The target is a transcription elongation factor GreA/GreB C-terminal domain-containing protein from Alphaproteobacteria.

Target sequence: MTDASRPPIHLIDTEAERLGDLALAAEARLPEAAGLLLREIERAAVHAAESFPQGVVRMGARVDFVDEGTGARRTVELVYPPEADIGAGKLSILSLVGAGLIGLAEGQTIRWPDRSGAERLLKIERVLFGQD

Starting nanobody sequence: QVQLVESGGGLVQAGGSLRLSCAASGLTFSTYITGWFRQAPGKEREFVAAILIDGITNYADSVKGRFTISRDNSKNTQYLQMNSLKPEDTAVYYCAADRDDIGASDGSGYYWGQGTQVTVSS

Every structure and binding outcome here is a computer prediction, not a measurement.

Q: In the binder's CDR2, Leu52 rests against the target's loop residues Ala84 and Ile86. What does L52F do?

A: The mutant scores above the starting design and becomes the running best. Phe52 keeps the same partners, while binder Ile56 eases away from target Pro82. The broader ring probably covers this nonpolar patch more fully.

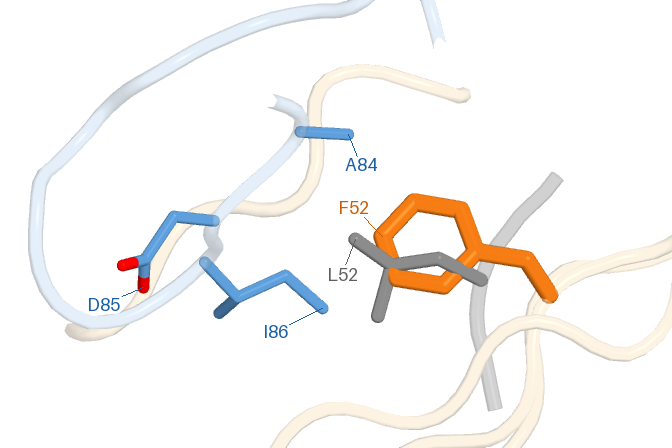
L52F beside target Ala84, Asp85 and Ile86, with the old side chain gray, the new one orange and the target's residues blue. In every panel, a dashed line is a polar contact in that particular model; the text follows the consensus of the predictions, so the two can differ.

Q: Tyr32 in CDR1 leans on target Arg115. In CDR3, Asp100 forms salt bridges with target Arg74 and Arg120, and Ile102 lies against target Phe65, Arg74 and Val97. How do Y32R, D100S and I102V fare together?

A: Predicted binding is greatly reduced, and the mutant cannot be placed reliably on the target. Adding a positive charge and removing a negative one may suit this arginine-rich surface poorly, though no single change can be blamed.

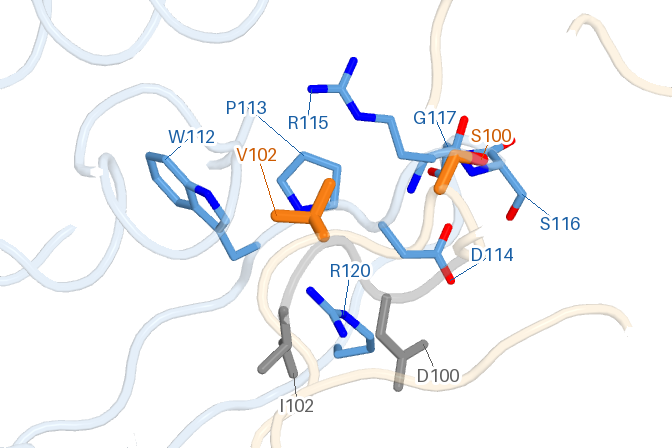
I102V and D100S laid onto the earlier pose, with target Asp114, Arg115 and Arg120.

Q: Tyr111 in CDR3 only grazes target Ser116. Does Y111N matter?

A: It is predicted to weaken binding sharply. Asn111 has no consistent target partner, but losing so faint a contact hardly explains the result. The aromatic ring may help support CDR3 itself.

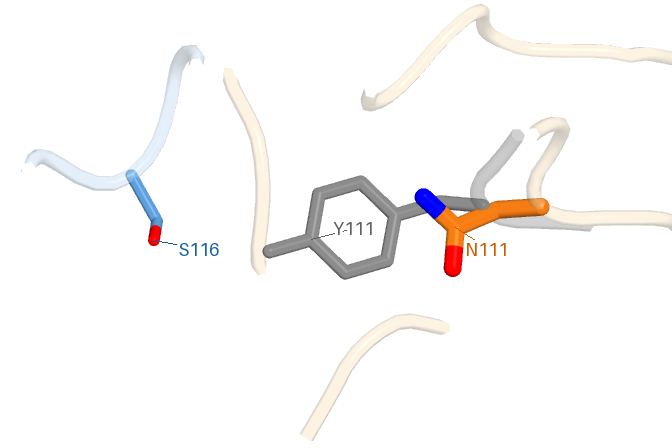
Y111N near target Ser116.

Q: Besides its salt bridges, binder Asp100 has a backbone hydrogen bond to target Arg120 and sits near the like charge of target Asp114. What comes of D100W?

A: This mutant scores far below the running best. Trp100 lies against target Asp114 and Arg120, but the bridges and hydrogen bond are gone, and binder Arg99 now approaches the like-charged Arg120. In this setting, the new packing probably cannot make up for leaving target Arg74 and Arg120 without an acidic partner on the binder.

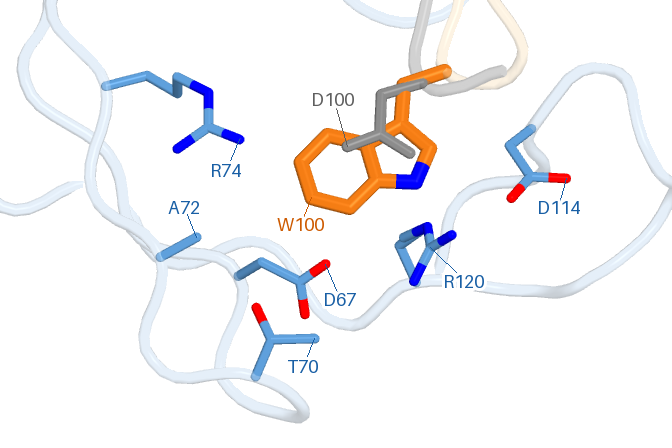
D100W among target Arg74, Asp114 and Arg120.

Q: Binder Arg99 shares a backbone hydrogen bond with target Arg115. Its neighbor Asp101 forms a salt bridge to that arginine, touches target Ser95 and Leu96, and hydrogen-bonds to the Leu96 backbone. What if R99D and D101L join Y111F, near target Ser116?

A: The combination is expected to reduce affinity greatly. The binder shifts, putting Asp99 against target Leu96 and Arg115 and Leu101 against target Ile86, while Phe111 finds no lasting contact. Binder Asp100 also loses its bonds to target Arg120. Removing the Asp101 anchor is a plausible cause, though it is not tested alone.

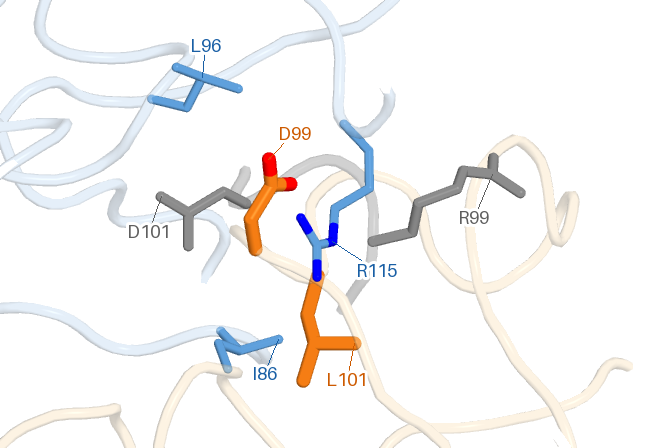
D101L and R99D with target Ile86, Leu96 and Arg115, the old binder laid onto the new pose.

Q: In CDR3, Ile102 meets target Phe65, Arg74 and Val97, and Ser105 meets target Ile86. What is the effect of I102V with S105W?

A: Predicted binding is much reduced. Val102 keeps the same partners, and Trp105 reaches target Gly87 as well as Ile86, so the contacts offer no clear explanation. Valine may fill its site less well, or tryptophan may crowd the target loop.

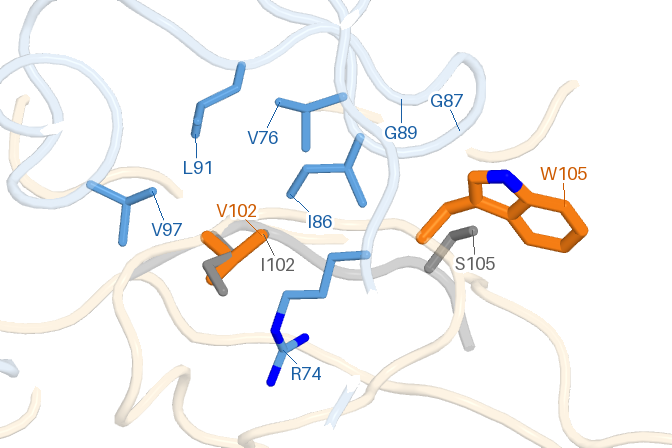
I102V and S105W with target Arg74, Ile86, Gly87 and Val97.

Q: In CDR1, Tyr32 contacts target Arg115 and Ile33 brushes target Ile86. Asp54 in CDR2 pairs with target Arg29 and touches Leu30 in the same helix. Where do Y32D, I33L and D54S lead?

A: The mutant scores far below the running best, with no dependable model of the complex. Losing the tyrosine's packing or the salt bridge could each contribute.

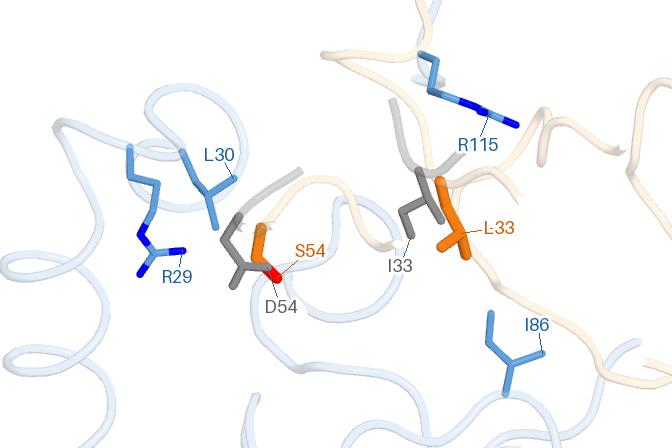
D54S and I33L with target Arg29, Leu30 and Ile86.

Q: Binder Ile56 skims target Pro81 and Pro82, binder Asp101 bonds to target Leu96 and Arg115, and Tyr110 in CDR3 just reaches target Ile86. What happens with I56F, D101E and Y110K?

A: Together they are predicted to weaken binding severely, and the pose is again uncertain. Glutamate keeps the charge but may be too long for the bonds aspartate makes. The other changes could matter as much.

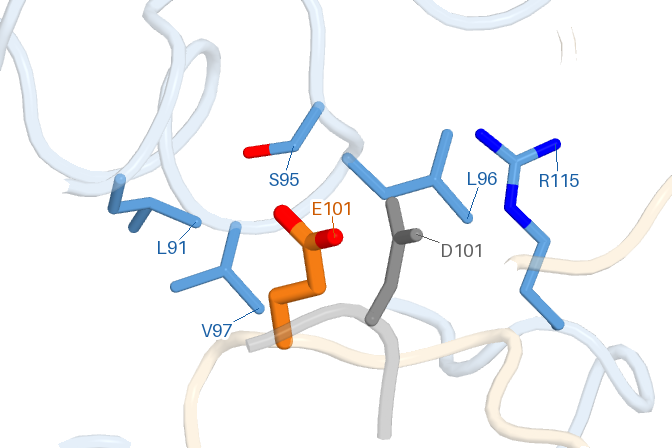
D101E laid onto the earlier pose, with target Ser95, Leu96 and Arg115.

Q: Ala50 in CDR2 makes only glancing contact with target Ile86. How does A50M compare?

A: It scores below the running best. Met50 now presses on target Ile86, as does binder Asn58, so added contact is no guarantee of improvement. The longer side chain may be awkward to accommodate at the base of CDR2.

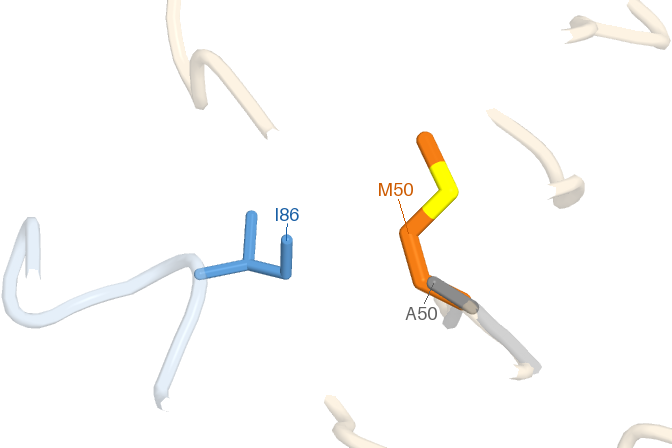
A50M beside target Ile86.

Q: The backbone of Thr31 in CDR1 hydrogen-bonds to target Arg115. Asn58 in CDR2 bonds to the target backbone at Ala84 and Ile86, and binder Tyr111 lies near target Ser116. What do T31V, N58S and Y111E do?

A: They are expected to reduce affinity substantially. Val31 keeps its bond, Ser58 bonds to target Asp85 and Ile86 but not Ala84, and Glu111 has no stable partner. The backbone bond between binder Arg99 and target Arg115 also disappears. Since Y111N alone is costly, losing Tyr111 is a reasonable suspect.

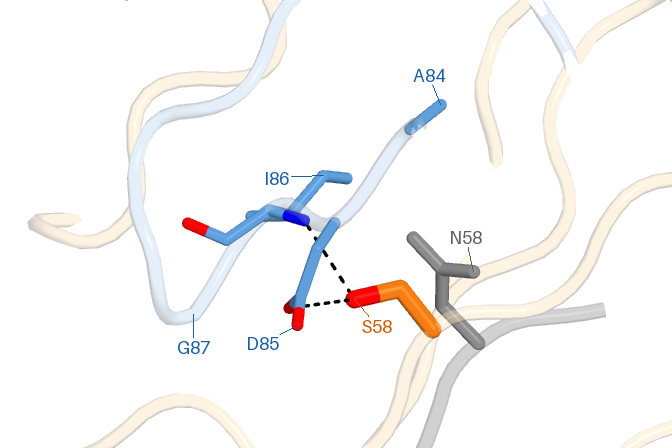
N58S along target Ala84, Asp85, Ile86 and Gly87.

Q: Binder Thr31 and Asp101 both hold target Arg115, while Gly103 in CDR3 lightly touches target Ile86. What follows from T31G, D101E and G103N?

A: Predicted binding is strongly reduced. Gly31 scarcely reaches Arg115, and Asn103 settles against target Ile86 and Leu91. Glu101 retains the salt bridge but loses the bond to the target's Leu96 backbone, and binder Asp100 loses its backbone bond to target Arg120. Charge alone may not suffice at position 101, though the changes cannot be separated.

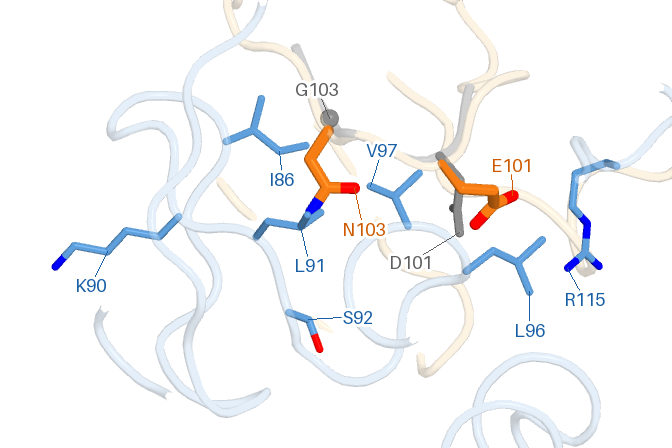
D101E and G103N with target Ile86, Leu91, Leu96 and Arg115.

Q: Binder Ile56 sits at the fringe of target Pro81 and Pro82, and binder Ile102 rests on target Phe65, Arg74 and Val97. How does I56L with I102E turn out?

A: The pair is predicted to strengthen binding, and both changes join L52F in the running best. Glu102 preserves the packing and adds salt bridges to target Arg74 and Arg120, while binder Asp100 gives up its bridge to Arg74. Leu56 only brushes target Pro81 and Ala84. Glutamate therefore seems the likelier contributor, with a carbon stem that packs and a tip that pairs with arginines.

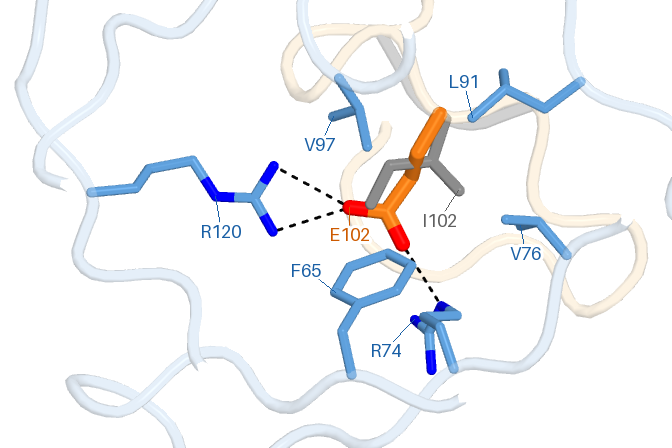
I102E among target Phe65, Arg74, Val97 and Arg120.

Q: Binder Arg99 now forms a salt bridge with target Asp114. Binder Asp100 bridges to target Arg120 but lies near the target's acidic Asp67 and Asp114, and binder Ser105 touches target Ile86. What about R99K, D100W and S105A?

A: Predicted binding is improved, and all three changes carry forward. Lys99 keeps the backbone bond to target Arg115 and touches Ser116, Trp100 spreads across target Thr70, Ala72, Asp114 and Arg120, and Ala105 stays on target Ile86. Unlike in the earlier D100W mutant, Glu102 is present to pair with the arginines, which probably frees position 100 to trade charge for packing. The other two changes may also contribute.

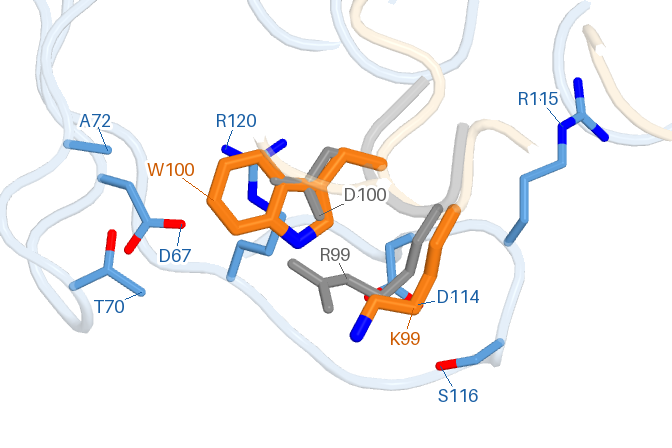
D100W and R99K with target Thr70, Ala72, Asp114, Arg115 and Arg120.

Q: Binder Phe52 covers target Ala84 and Ile86, and binder Gly103 is just within reach of target Arg74 and Ile86. What results from F52Y with G103F?

A: The mutant scores far below the running best. Tyr52 keeps the same partners, and Phe103 meets target Ile86, Leu91, Ser92 and Ser95. However, target Ala84 loses its packing with binder Leu56 and its bond to Asn58, and binder Trp100 leaves target Ala72. A ring in place of glycine may push the surrounding interface apart.

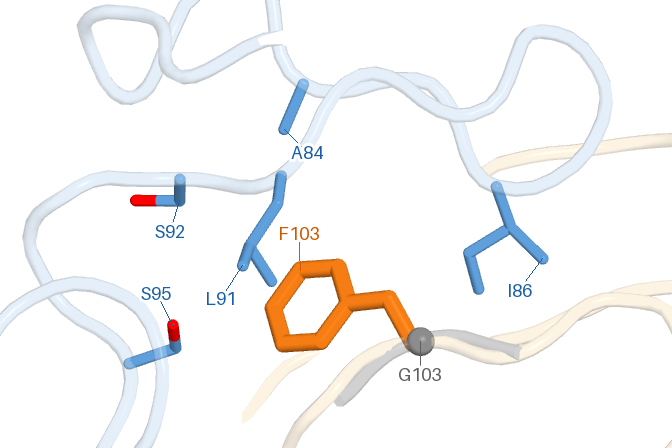
G103F with target Ile86, Leu91, Ser92 and Ser95.

Q: With binder Phe52 on target Ala84 and Ile86, and binder Lys99 on target Arg115 and Ser116, what do F52I and K99R bring?

A: They are expected to reduce affinity. Ile52 touches the same residues, Arg99 regains the salt bridge to target Asp114, and binder Thr31 adds a hydrogen bond to target Arg115. These contacts do not explain the decline, but a preference for phenylalanine at 52 would agree with the first mutant.

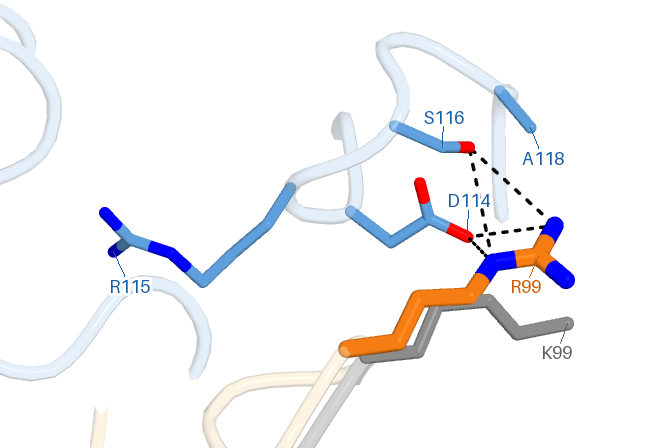
K99R beside target Asp114, Arg115 and Ser116.

Q: Leu56 in CDR2 contacts target Ala84, and Ala104 in CDR3 contacts target Arg74. How do L56I and A104P fare?

A: They are predicted to weaken binding greatly. Ile56 has no persistent target contact, while Pro104 remains against Arg74. Proline restricts the backbone and may strain CDR3, and the lost packing at 56 may add to the cost.

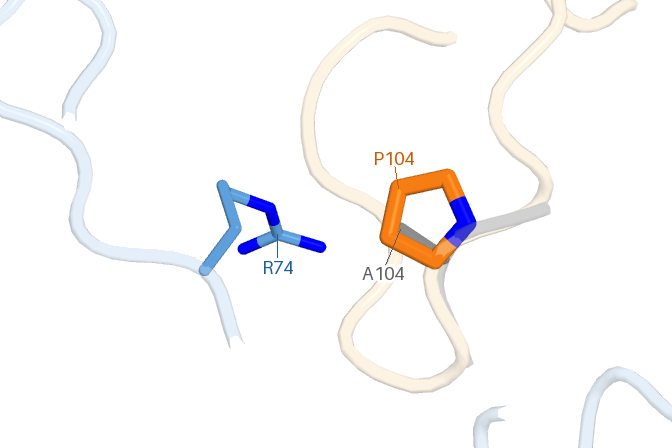
A104P beside target Arg74.

The best design overall carries L52F, I56L, R99K, D100W, I102E and S105A. It scores far above the start, and its interface is modelled with confidence.

Final sequence: QVQLVESGGGLVQAGGSLRLSCAASGLTFSTYITGWFRQAPGKEREFVAAIFIDGLTNYADSVKGRFTISRDNSKNTQYLQMNSLKPEDTAVYYCAADKWDEGAADGSGYYWGQGTQVTVSS

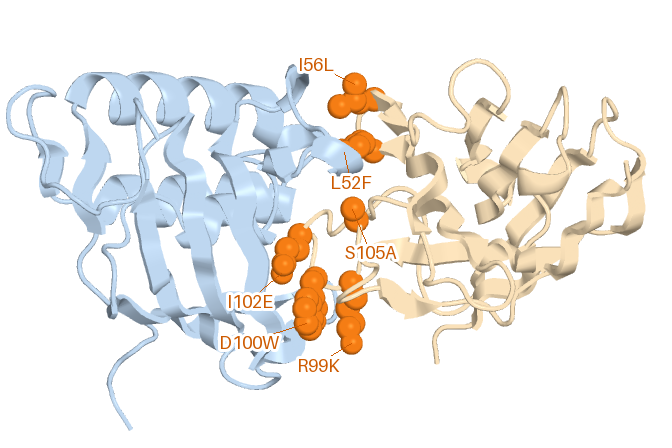
The final complex, with the target pale blue, the binder pale orange and the side chains that differ from the start as orange spheres.

The predictions favor a binder whose CDR3 meets the target's arginines with well-placed acids. Asp101 links to target Arg115 and the Leu96 backbone, while Glu102 pairs with target Arg74 and Arg120 and lies against Phe65 and Val97. With that glutamate present, a large aromatic fits at 100, alongside Lys99 and a small Ala105. CDR1 supports the hold on target Arg115 through the Thr31 backbone and the Tyr32 ring.

Around target Ala84 and Ile86, they favor nonpolar cover from binder Phe52, Leu56 and framework Phe47, with Asn58 supplying hydrogen bonds to the target backbone.

They disfavor removing the acid at binder position 100 without one at 102, placing methionine at 50, and replacing Tyr111 despite its slight contact. Mutants that replace Asp101 or Tyr32, add bulk at 103 or 105, or put proline at 104 also score poorly, though that evidence comes only from combined changes.